# Shaping a minibinder against a *Chitinimonas* protein

A surface that mixes oily side chains, exposed backbone and scattered charges poses a chemical problem: a binder must cover the nonpolar parts while compensating the polar groups it strips of water. Here the surface belonged to a putative pyridoxamine 5'-phosphate oxidase domain-containing protein from *Chitinimonas*, and the binder was a helical chain of 78 residues.

Target, possibly one domain of the protein: MFIAVSQVGRARYHRLAMPTAALLTDDLIAFLQGGRLLTVASCDAFHSPALAPAIGCEVAHDRSSLTVLLARSQAGRLLADVAANGGLTLLCSQAGQSLRLQIKGRDAREVAIGAAERALLARQREALAAELLPLGFATAYGYALCDCPVDELLGLRFTPCEVLRPLAGMPNSHGYRS

Starting binder: GYSEEEIFDAFNEFPRNPNMKKYLEKIKEMINELEDEKKIKVSAKLFMLLEFLLSLTDDEEEKELYKDFLEFGKKFKN

The predicted pose of the binder on its target:
């Protein structure tokens, strides 16, 4: 099965395409800062996607950029794709929800991270573990989702150029047990 | 045995595999060959990717396939 990120059901989303801080509204930032499942996606020159789990998302103070935090060992081909074309999609949801907030950039690049990013990761890890516990995943499982050795941690920074936000009232829960 | 990187590389090729059930079972077997502490770590990271794929599909058979793999992760309670 081949899945392209651009094939997410568009009728279920409100598309915003602006390369400005206006794309990162207060409620979108509040959503990004909760205990959320984060995935990044890239494409190569043949439109083949690569996916990688992410463990944090930092919003620049002036809202001009996002920095997604992930482990190098878990990035697979994604880093090479980003280096070649700058394209990146951040996908963000509450656990158990089918619809993802999607934030796209075309200028993604690797950046250094420091103590502020590590403090952010600690907060987001606790929030995610708390969100997963009532869904049946042990705290240790939630911590493992975000565990990253210091020397593996990297940041991908990009300017948001498009946001796909789920429409209000659309069905969004899929559950983890049938 | 397999490294974490090898498992994630194999997983990134998963969407191109015509027999997704067989391929996901192979990934479970690769995880089972890891050291116990790495089993939960790798399974948790794949959870995020499979949960994303579950969110994209309208195919009920694919939904059940992904949910089955996500249940695999709940076995790591201790």
């Amino acid at each position: 099965m081949f899945i392209a990120v651009s094939q997410v059901g568009r009728a279920r989303y409100h598309r915003l395409a602006m390369p400005t801080a206006a794309l990162l509204t207060d409620d979108l930032i509040a959503f990004l800062q909760g205990g959320r499942l984060l995935t990044v996606a890239s494409c190569d020159a043949f439109h083949s996607p690569a996916l990688a789990p992410a463990i944090g998302c930092e919003v620049a103070h002036d809202r001009s950029s996002l920095t997604v935090l992930l482990a190098r060992s878990q990035a697979g081909r994604l880093l090479a794709d980003v280096a070649a074309n700058g394209g990146l999609t951040l996908l963000c949801s509450q656990a158990g929800q089918s619809l993802r907030l999607q934030i796209k950039g075309r200028d993604a690049r690797e950046v250094a991270i420091g103590a502020a990013e590590r403090a952010l990761l600690a907060r987001q890890r606790e929030a995610l573990a708390a969100e997963l516990l009532p869904l049946g995943f042990a705290t240790a499982y939630g911590y493992a989702l975000c565990d990253c050795p210091v020397d593996e941690l990297l940041g991908l920074r990009f300017t948001p150029c498009e946001v796909l936000r789920p429409l209000a009232g659309m069905p969004n829960s899929h559950g983890y047990r049938s | 045995g397999y490294s974490e990187e090898e498992i994630f590389d194999a997983f990134n090729e998963f969407p191109r595999n015509p027999n997704m059930k067989k391929y996901l079972e192979k990934i479970k077997e690769m995880i089972n060959e890891l050291e116990d502490e790495k089993k939960i770590k790798v399974s948790a990271k794949l959870f995020m990717l499979l949960e994303f794929l579950l969110s994209l599909t309208d195919d009920e058979e694919e939904k059940e396939l992904y949910k089955d793999f996500l249940e695999f992760g709940k076995k790591f309670k201790n």

All structures and outcomes were computed, with each verdict resting on a predicted interface score rather than an experiment. A script chose the binder mutations, and each mutant was compared with the best design so far, called the reference.

## 1. F47W and L56E

On the binder's third helix, Phe47 lay against target Leu37, Leu132, Phe137, Tyr141, Leu145 and Tyr176, while Leu56 grazed target Ile3 and Val8. The mutant was superior by the score and became the reference. Trp47 kept target Leu37, Phe137 and Tyr141, and Glu56 formed a salt bridge with target Arg100. Elsewhere, binder Asn12 gained a hydrogen bond to the target backbone. The broader ring or the charge pair could have helped.

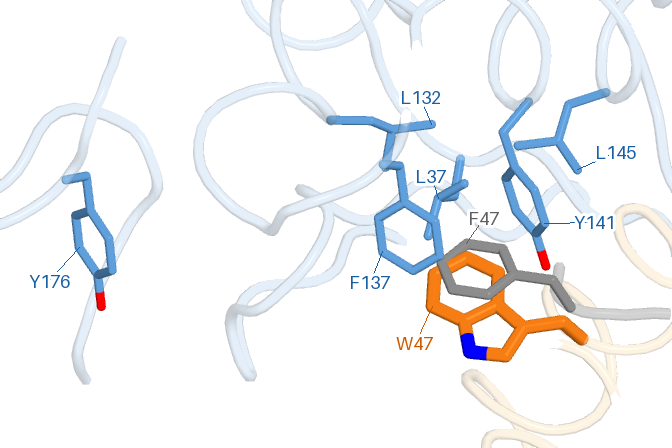
F47W near target Leu37, Phe137 and Tyr141, with the old side chain gray, the new one orange and target residues blue. These views use one predicted model apiece and draw its polar contacts as dashes; the text counts only contacts that most of the models share.

## 2. N12E, E13D and E51S

On the first helix, Asn12 touched target Ala50 and hydrogen-bonded to the backbone of target Leu51, while Glu13 brushed target Arg77. Glu51 had no stable partner. Computed binding fell sharply, and the mutant was discarded. No reliable pose emerged. Losing the Asn12 amide may have mattered, since glutamate cannot normally donate a hydrogen bond.

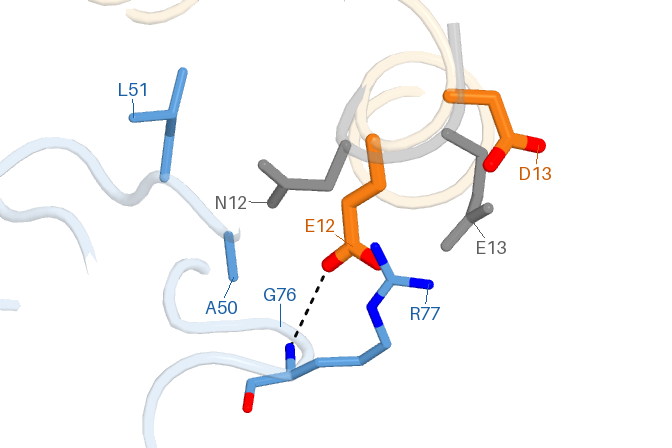
N12E and E13D with target Ala50, Leu51 and Arg77.

## 3. A44M and K77T

Ala44 sat against target Tyr141 and Leu145. Lys77, on the fourth helix, lay along target Gly136 and Phe137 and shared a backbone hydrogen bond with target Ala138. The pair was predicted to be harmful and was dropped. Met44 found no new partners, Thr77 traded the loop contacts for a hydrogen bond to target Tyr141, and binder Lys45 lost a hydrogen bond. Crowding at 44 or a loosened hold on the loop could explain it.

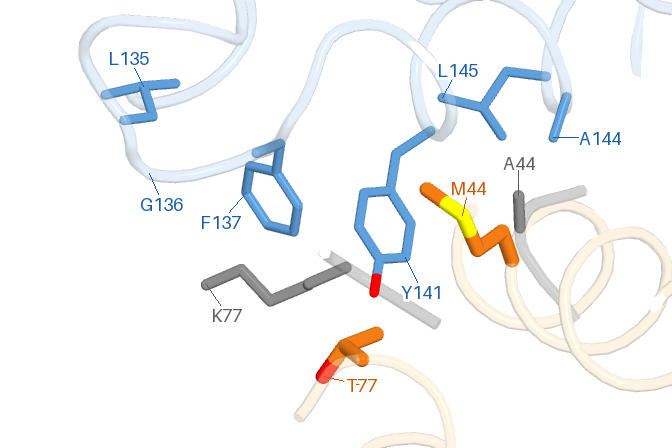
K77T and A44M with target Gly136, Phe137, Tyr141 and Leu145.

## 4. K41I

Lys41, on the third helix, made a salt bridge with target Asp147. Computed binding went up, making this mutant the reference. Ile41 touched both Ala144 and Asp147 of the target, and binder Lys45 also reached Asp147. Nonpolar packing was probably worth more here than the salt bridge, as charge pairs must compete with water.

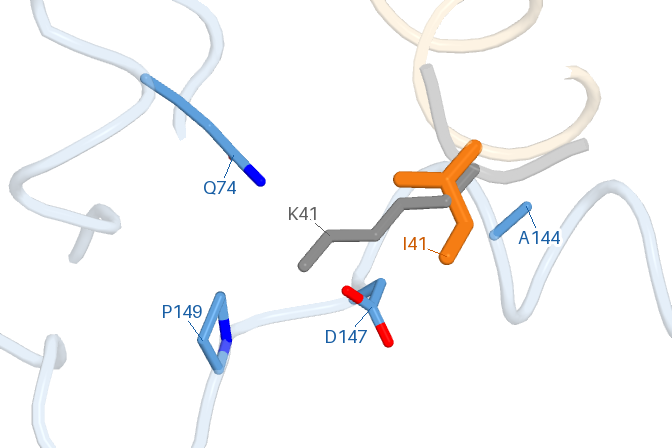
K41I beside target Ala144 and Asp147.

## 5. P15L, S43M and M48Q

Pro15 had no lasting contact, and Ser43 skimmed target Tyr141. Met48 rested on target Leu37, Leu38, Pro53 and Leu145, with a backbone hydrogen bond to target Arg100. Together the mutations were predicted to be helpful, and all were kept. Leu15 covered target Ala50 and Leu51, while Met43 remained marginal. Gln48 still touched target Leu37 and hydrogen-bonded to target Thr39 and the Leu38 backbone. Added nonpolar cover and an amide matched to a polar strand were both plausible contributors.

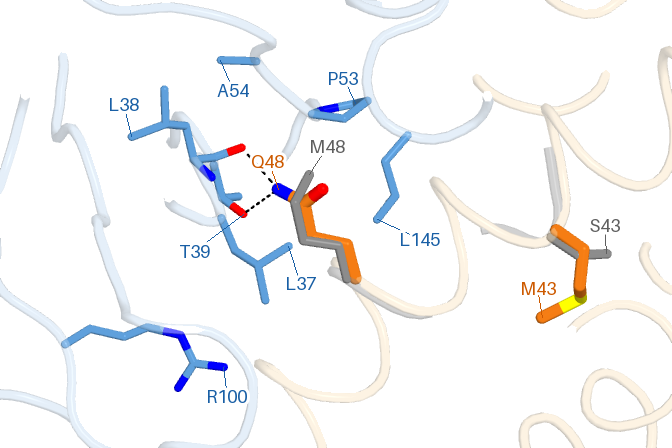
M48Q and S43M with target Leu37, Leu38 and Thr39.

## 6. I41V

Ile41 contacted target Ala144 and Asp147. Computed binding hardly moved, so the reference stood. Val41 reached the same residues, suggesting that a smaller branched hydrophobe was enough.

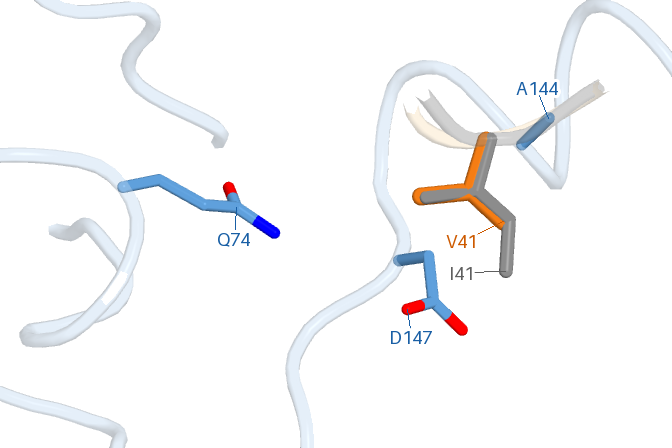
I41V beside target Ala144 and Asp147.

## 7. A44P, L49Y and N78S

Ala44 nestled against target Tyr141, Ala144 and Leu145, and Leu49 against target Thr39, Ala52 and Pro53. The terminal Asn78 only grazed target Gly136 and Ala138. This mutant was far inferior by the score and was set aside. Its placement was uncertain. Proline may have disrupted the third helix, or tyrosine may have overfilled the space at 49.

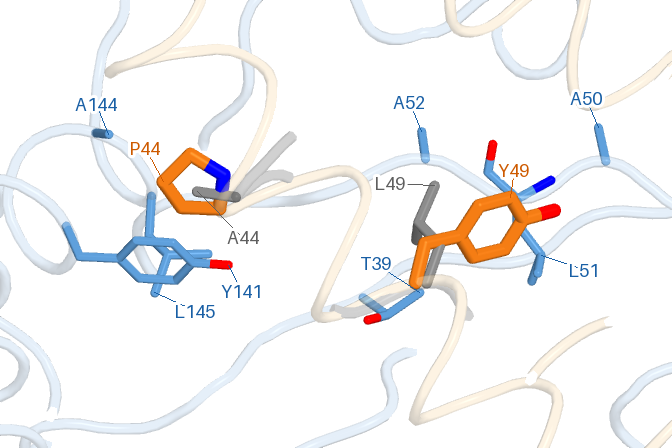
L49Y and A44P overlaid on the reference pose, with target Thr39, Ala52, Tyr141 and Leu145.

## 8. E4L and K45Y

Glu4 hydrogen-bonded to target Gln74, close to the like charge of target Asp147. Lys45 lay across target Pro53, Gln74, Leu145 and Asp147, hydrogen-bonding to Gln74 and the backbones of the last two. Computed binding went down, and neither mutation was kept. The binder adopted a different pose, with Tyr45 on target Leu37 and Leu4 just reaching target Leu145. The lost hydrogen bonds had probably helped to position it.

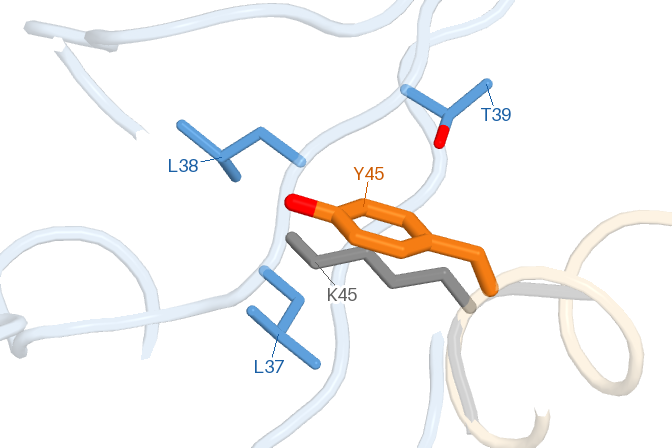
K45Y with target Leu37, Leu38 and Thr39, the reference binder overlaid on the mutant's pose.

## 9. F8L, R16E and I41K

Phe8 covered target Pro53 and Gln74. Arg16 touched target Ser48 and the similarly charged Arg77, and Ile41 met target Ala144 and Asp147. The combination was predicted to be very harmful, leaving the reference in place. Glu16 and Lys41 formed salt bridges with target Arg77 and Asp147, respectively, but Leu8 lost target Pro53 and Lys41 lost target Ala144. As with mutant 4, packing seemed to outweigh charge pairing, although the effect of R16E alone remained unknown.

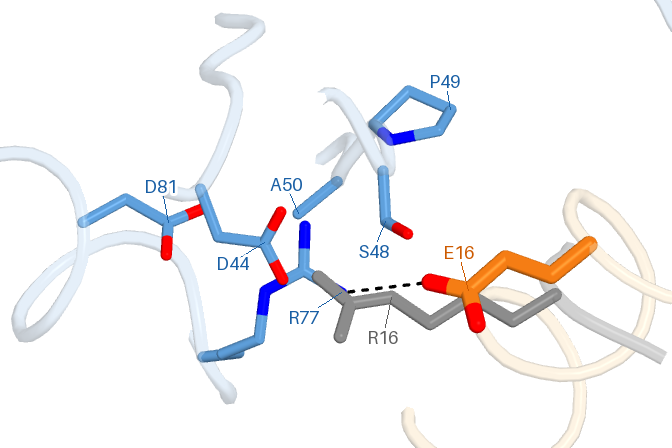
R16E near target Ser48 and Arg77.

## 10. E62D

Glu62, on the fourth helix, lightly touched target Met1 and Phe2. The change was predicted to be harmless, but did not displace the reference. The shorter Asp62 had no steady partner, so this contact probably contributed little.

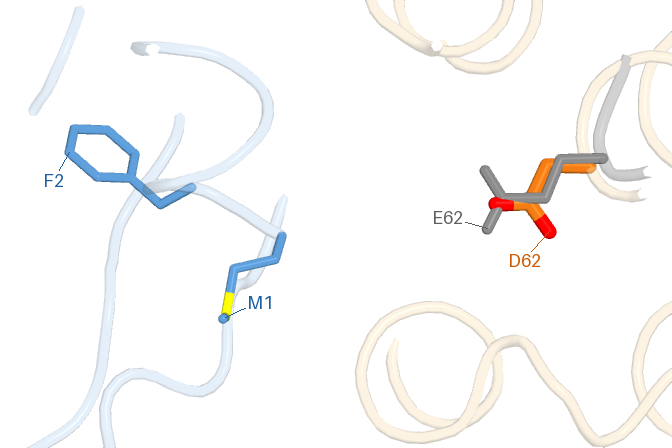
E62D with target Met1 and Phe2.

## 11. I7V and I40L

Ile7 had no consistent target contact, and Ile40 just reached target Ala144. Computed binding rose, and the mutant took over as the reference. Val7 remained uninvolved, whereas Leu40 settled onto target Ala140, Tyr141 and Ala144. Binder Glu4 also gained a hydrogen bond to target Ser73. Leucine branches farther from the backbone and may have fitted this helical face better, though it was not tested alone.

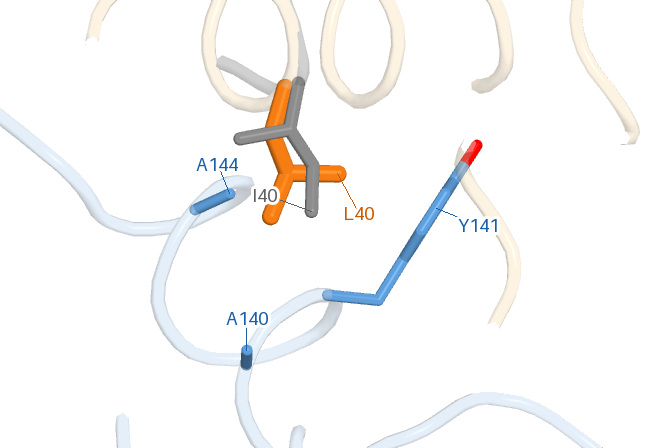
I40L with target Ala140, Tyr141 and Ala144.

## 12. E51I and F52Y

Glu51 brushed target Arg100, while Phe52 sat among target Val5, Leu51, Leu91 and Arg100. The score was about level, and the reference was retained. Ile51 made only glancing contacts, and Tyr52 kept every partner except target Val5. Either aromatic ring apparently served.

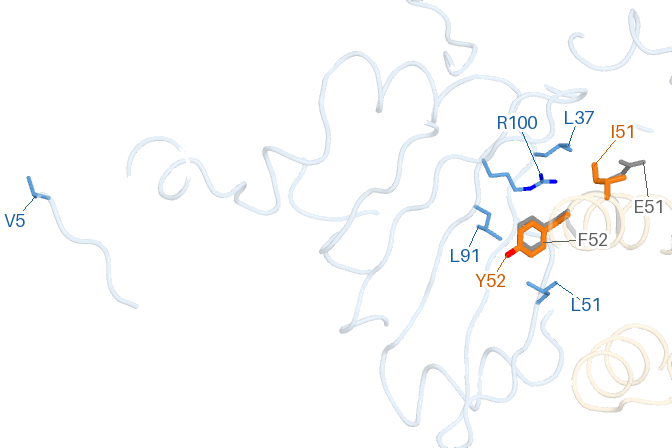
F52Y and E51I with target Val5, Leu51, Leu91 and Arg100.

## 13. E51I and K74M

Glu51 again lay at the edge of target Arg100, and Lys74 had no regular partner. These mutations were predicted to be harmless and were not adopted. Neither new side chain held a contact, so the added hydrophobicity presumably had nothing to cover.

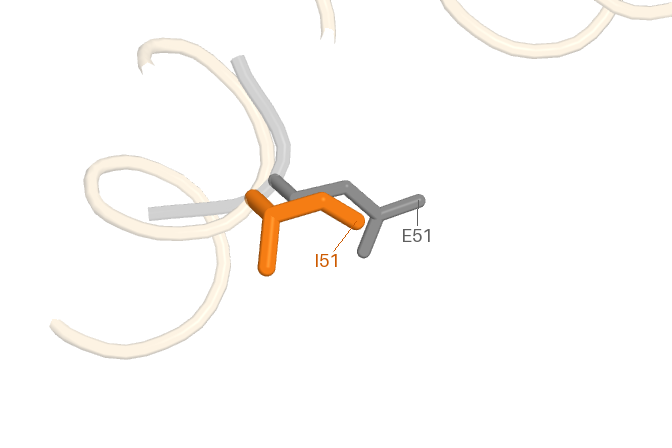
E51I, with no target residue near enough to draw.

## 14. L40I, A44D and L53T

Leu40 covered target Ala140, Tyr141 and Ala144; Ala44 met target Tyr141 and Leu145; and Leu53 touched target Leu51. Computed binding dropped steeply, and the mutant was rejected. No dependable pose was found. Earlier references had accommodated Ile40, so likelier causes were a charge buried at 44 or lost nonpolar cover at 53.

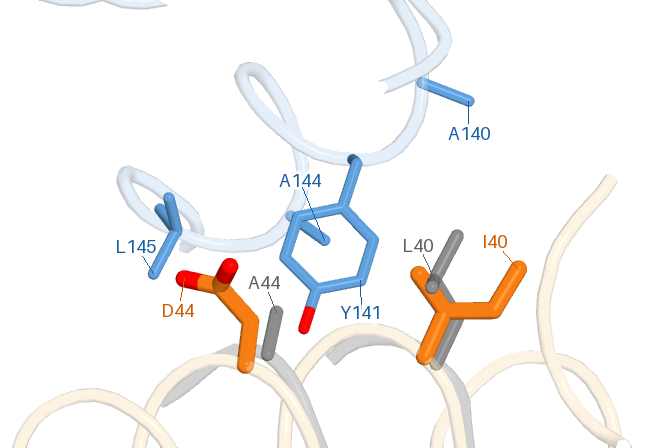
A44D and L40I overlaid on the reference pose, with target Ala140, Tyr141, Ala144 and Leu145.

## 15. Q48N, L53G and Y66P

Gln48 touched target Leu37 and hydrogen-bonded to target Leu38 and Thr39. Leu53 leaned on target Leu51, and Tyr66 skimmed target Met1. The mutant was inferior by the score and went no further. Asn48 kept the Leu38 bond but missed Thr39, Gly53 lost target Leu51, and Pro66 had no stable contact. Glycine and proline may also have destabilized their helices.

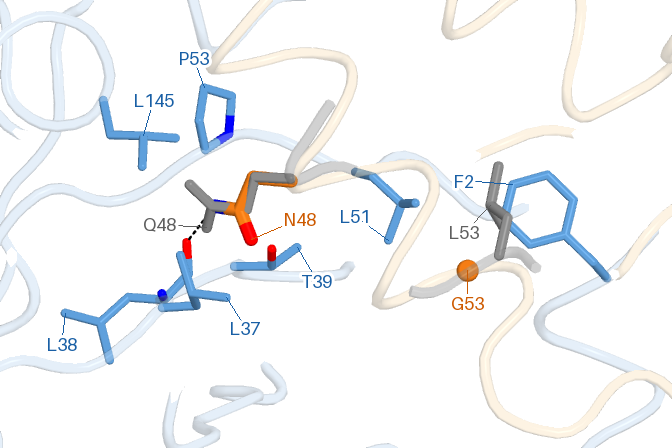
Q48N and L53G with target Leu38, Thr39 and Leu51.

## 16. F52Y and K67E

Phe52 contacted target Val5, Leu51, Leu91 and Arg100, while Lys67 had no persistent partner. Computed binding was essentially unchanged, and the reference stayed. Tyr52 again lost only target Val5, and Glu67 engaged nothing, consistent with tolerance at both positions.

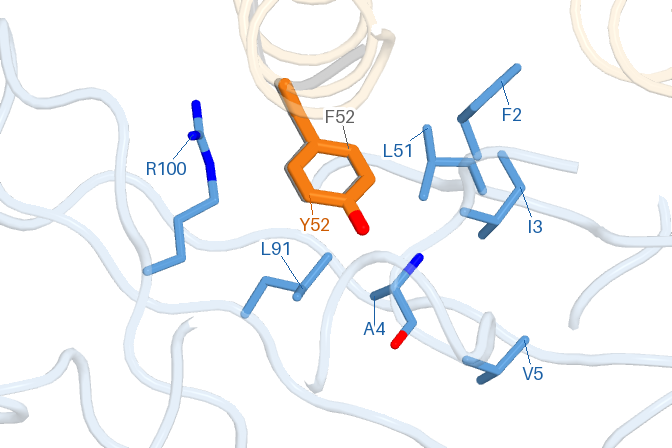
F52Y with target Val5, Leu51, Leu91 and Arg100.

## What the target wants

The best design was mutant 11, carrying I7V, P15L, I40L, K41I, S43M, F47W, M48Q and L56E. It was far superior to the start by the score, with a confidently predicted interface.

Final binder: GYSEEEVFDAFNEFLRNPNMKKYLEKIKEMINELEDEKKLIVMAKLWQLLEFLLSETDDEEEKELYKDFLEFGKKFKN

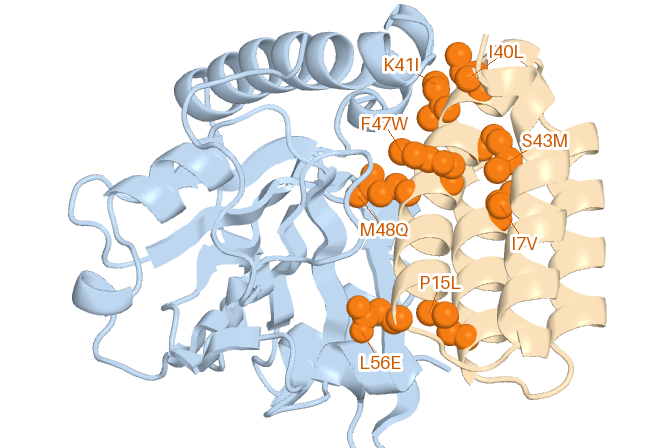
The final complex, with the target pale blue, the binder pale orange and side chains that differ from the start as orange spheres.

The predictions favored a largely nonpolar third helix, although most mutations came in groups and only position 41 was isolated among the gains. Binder Leu40, Ile or Val at 41, a small Ala44 and an aromatic Trp47 covered the target helix bearing Tyr141, Ala144 and Leu145. Binder Phe8, Leu15, Leu49, Leu53 and Phe or Tyr at 52 covered the target strand from Ala50 to Pro53.

Favored polar residues had specific target partners: Asn12 with the Leu51 backbone, Gln48 with Leu38 and Thr39, and Lys45 with Gln74 and the Leu145 and Asp147 backbones. Binder Lys77 held the loop around target Phe137, while binder positions 51, 62, 67 and 74 tolerated the substitutions seen in the neutral mutants.

The predictions argued against trading packing for salt bridges and, less directly, against bulk or charge at 44, shortening or replacing those polar anchors, and putting proline or glycine within the helices.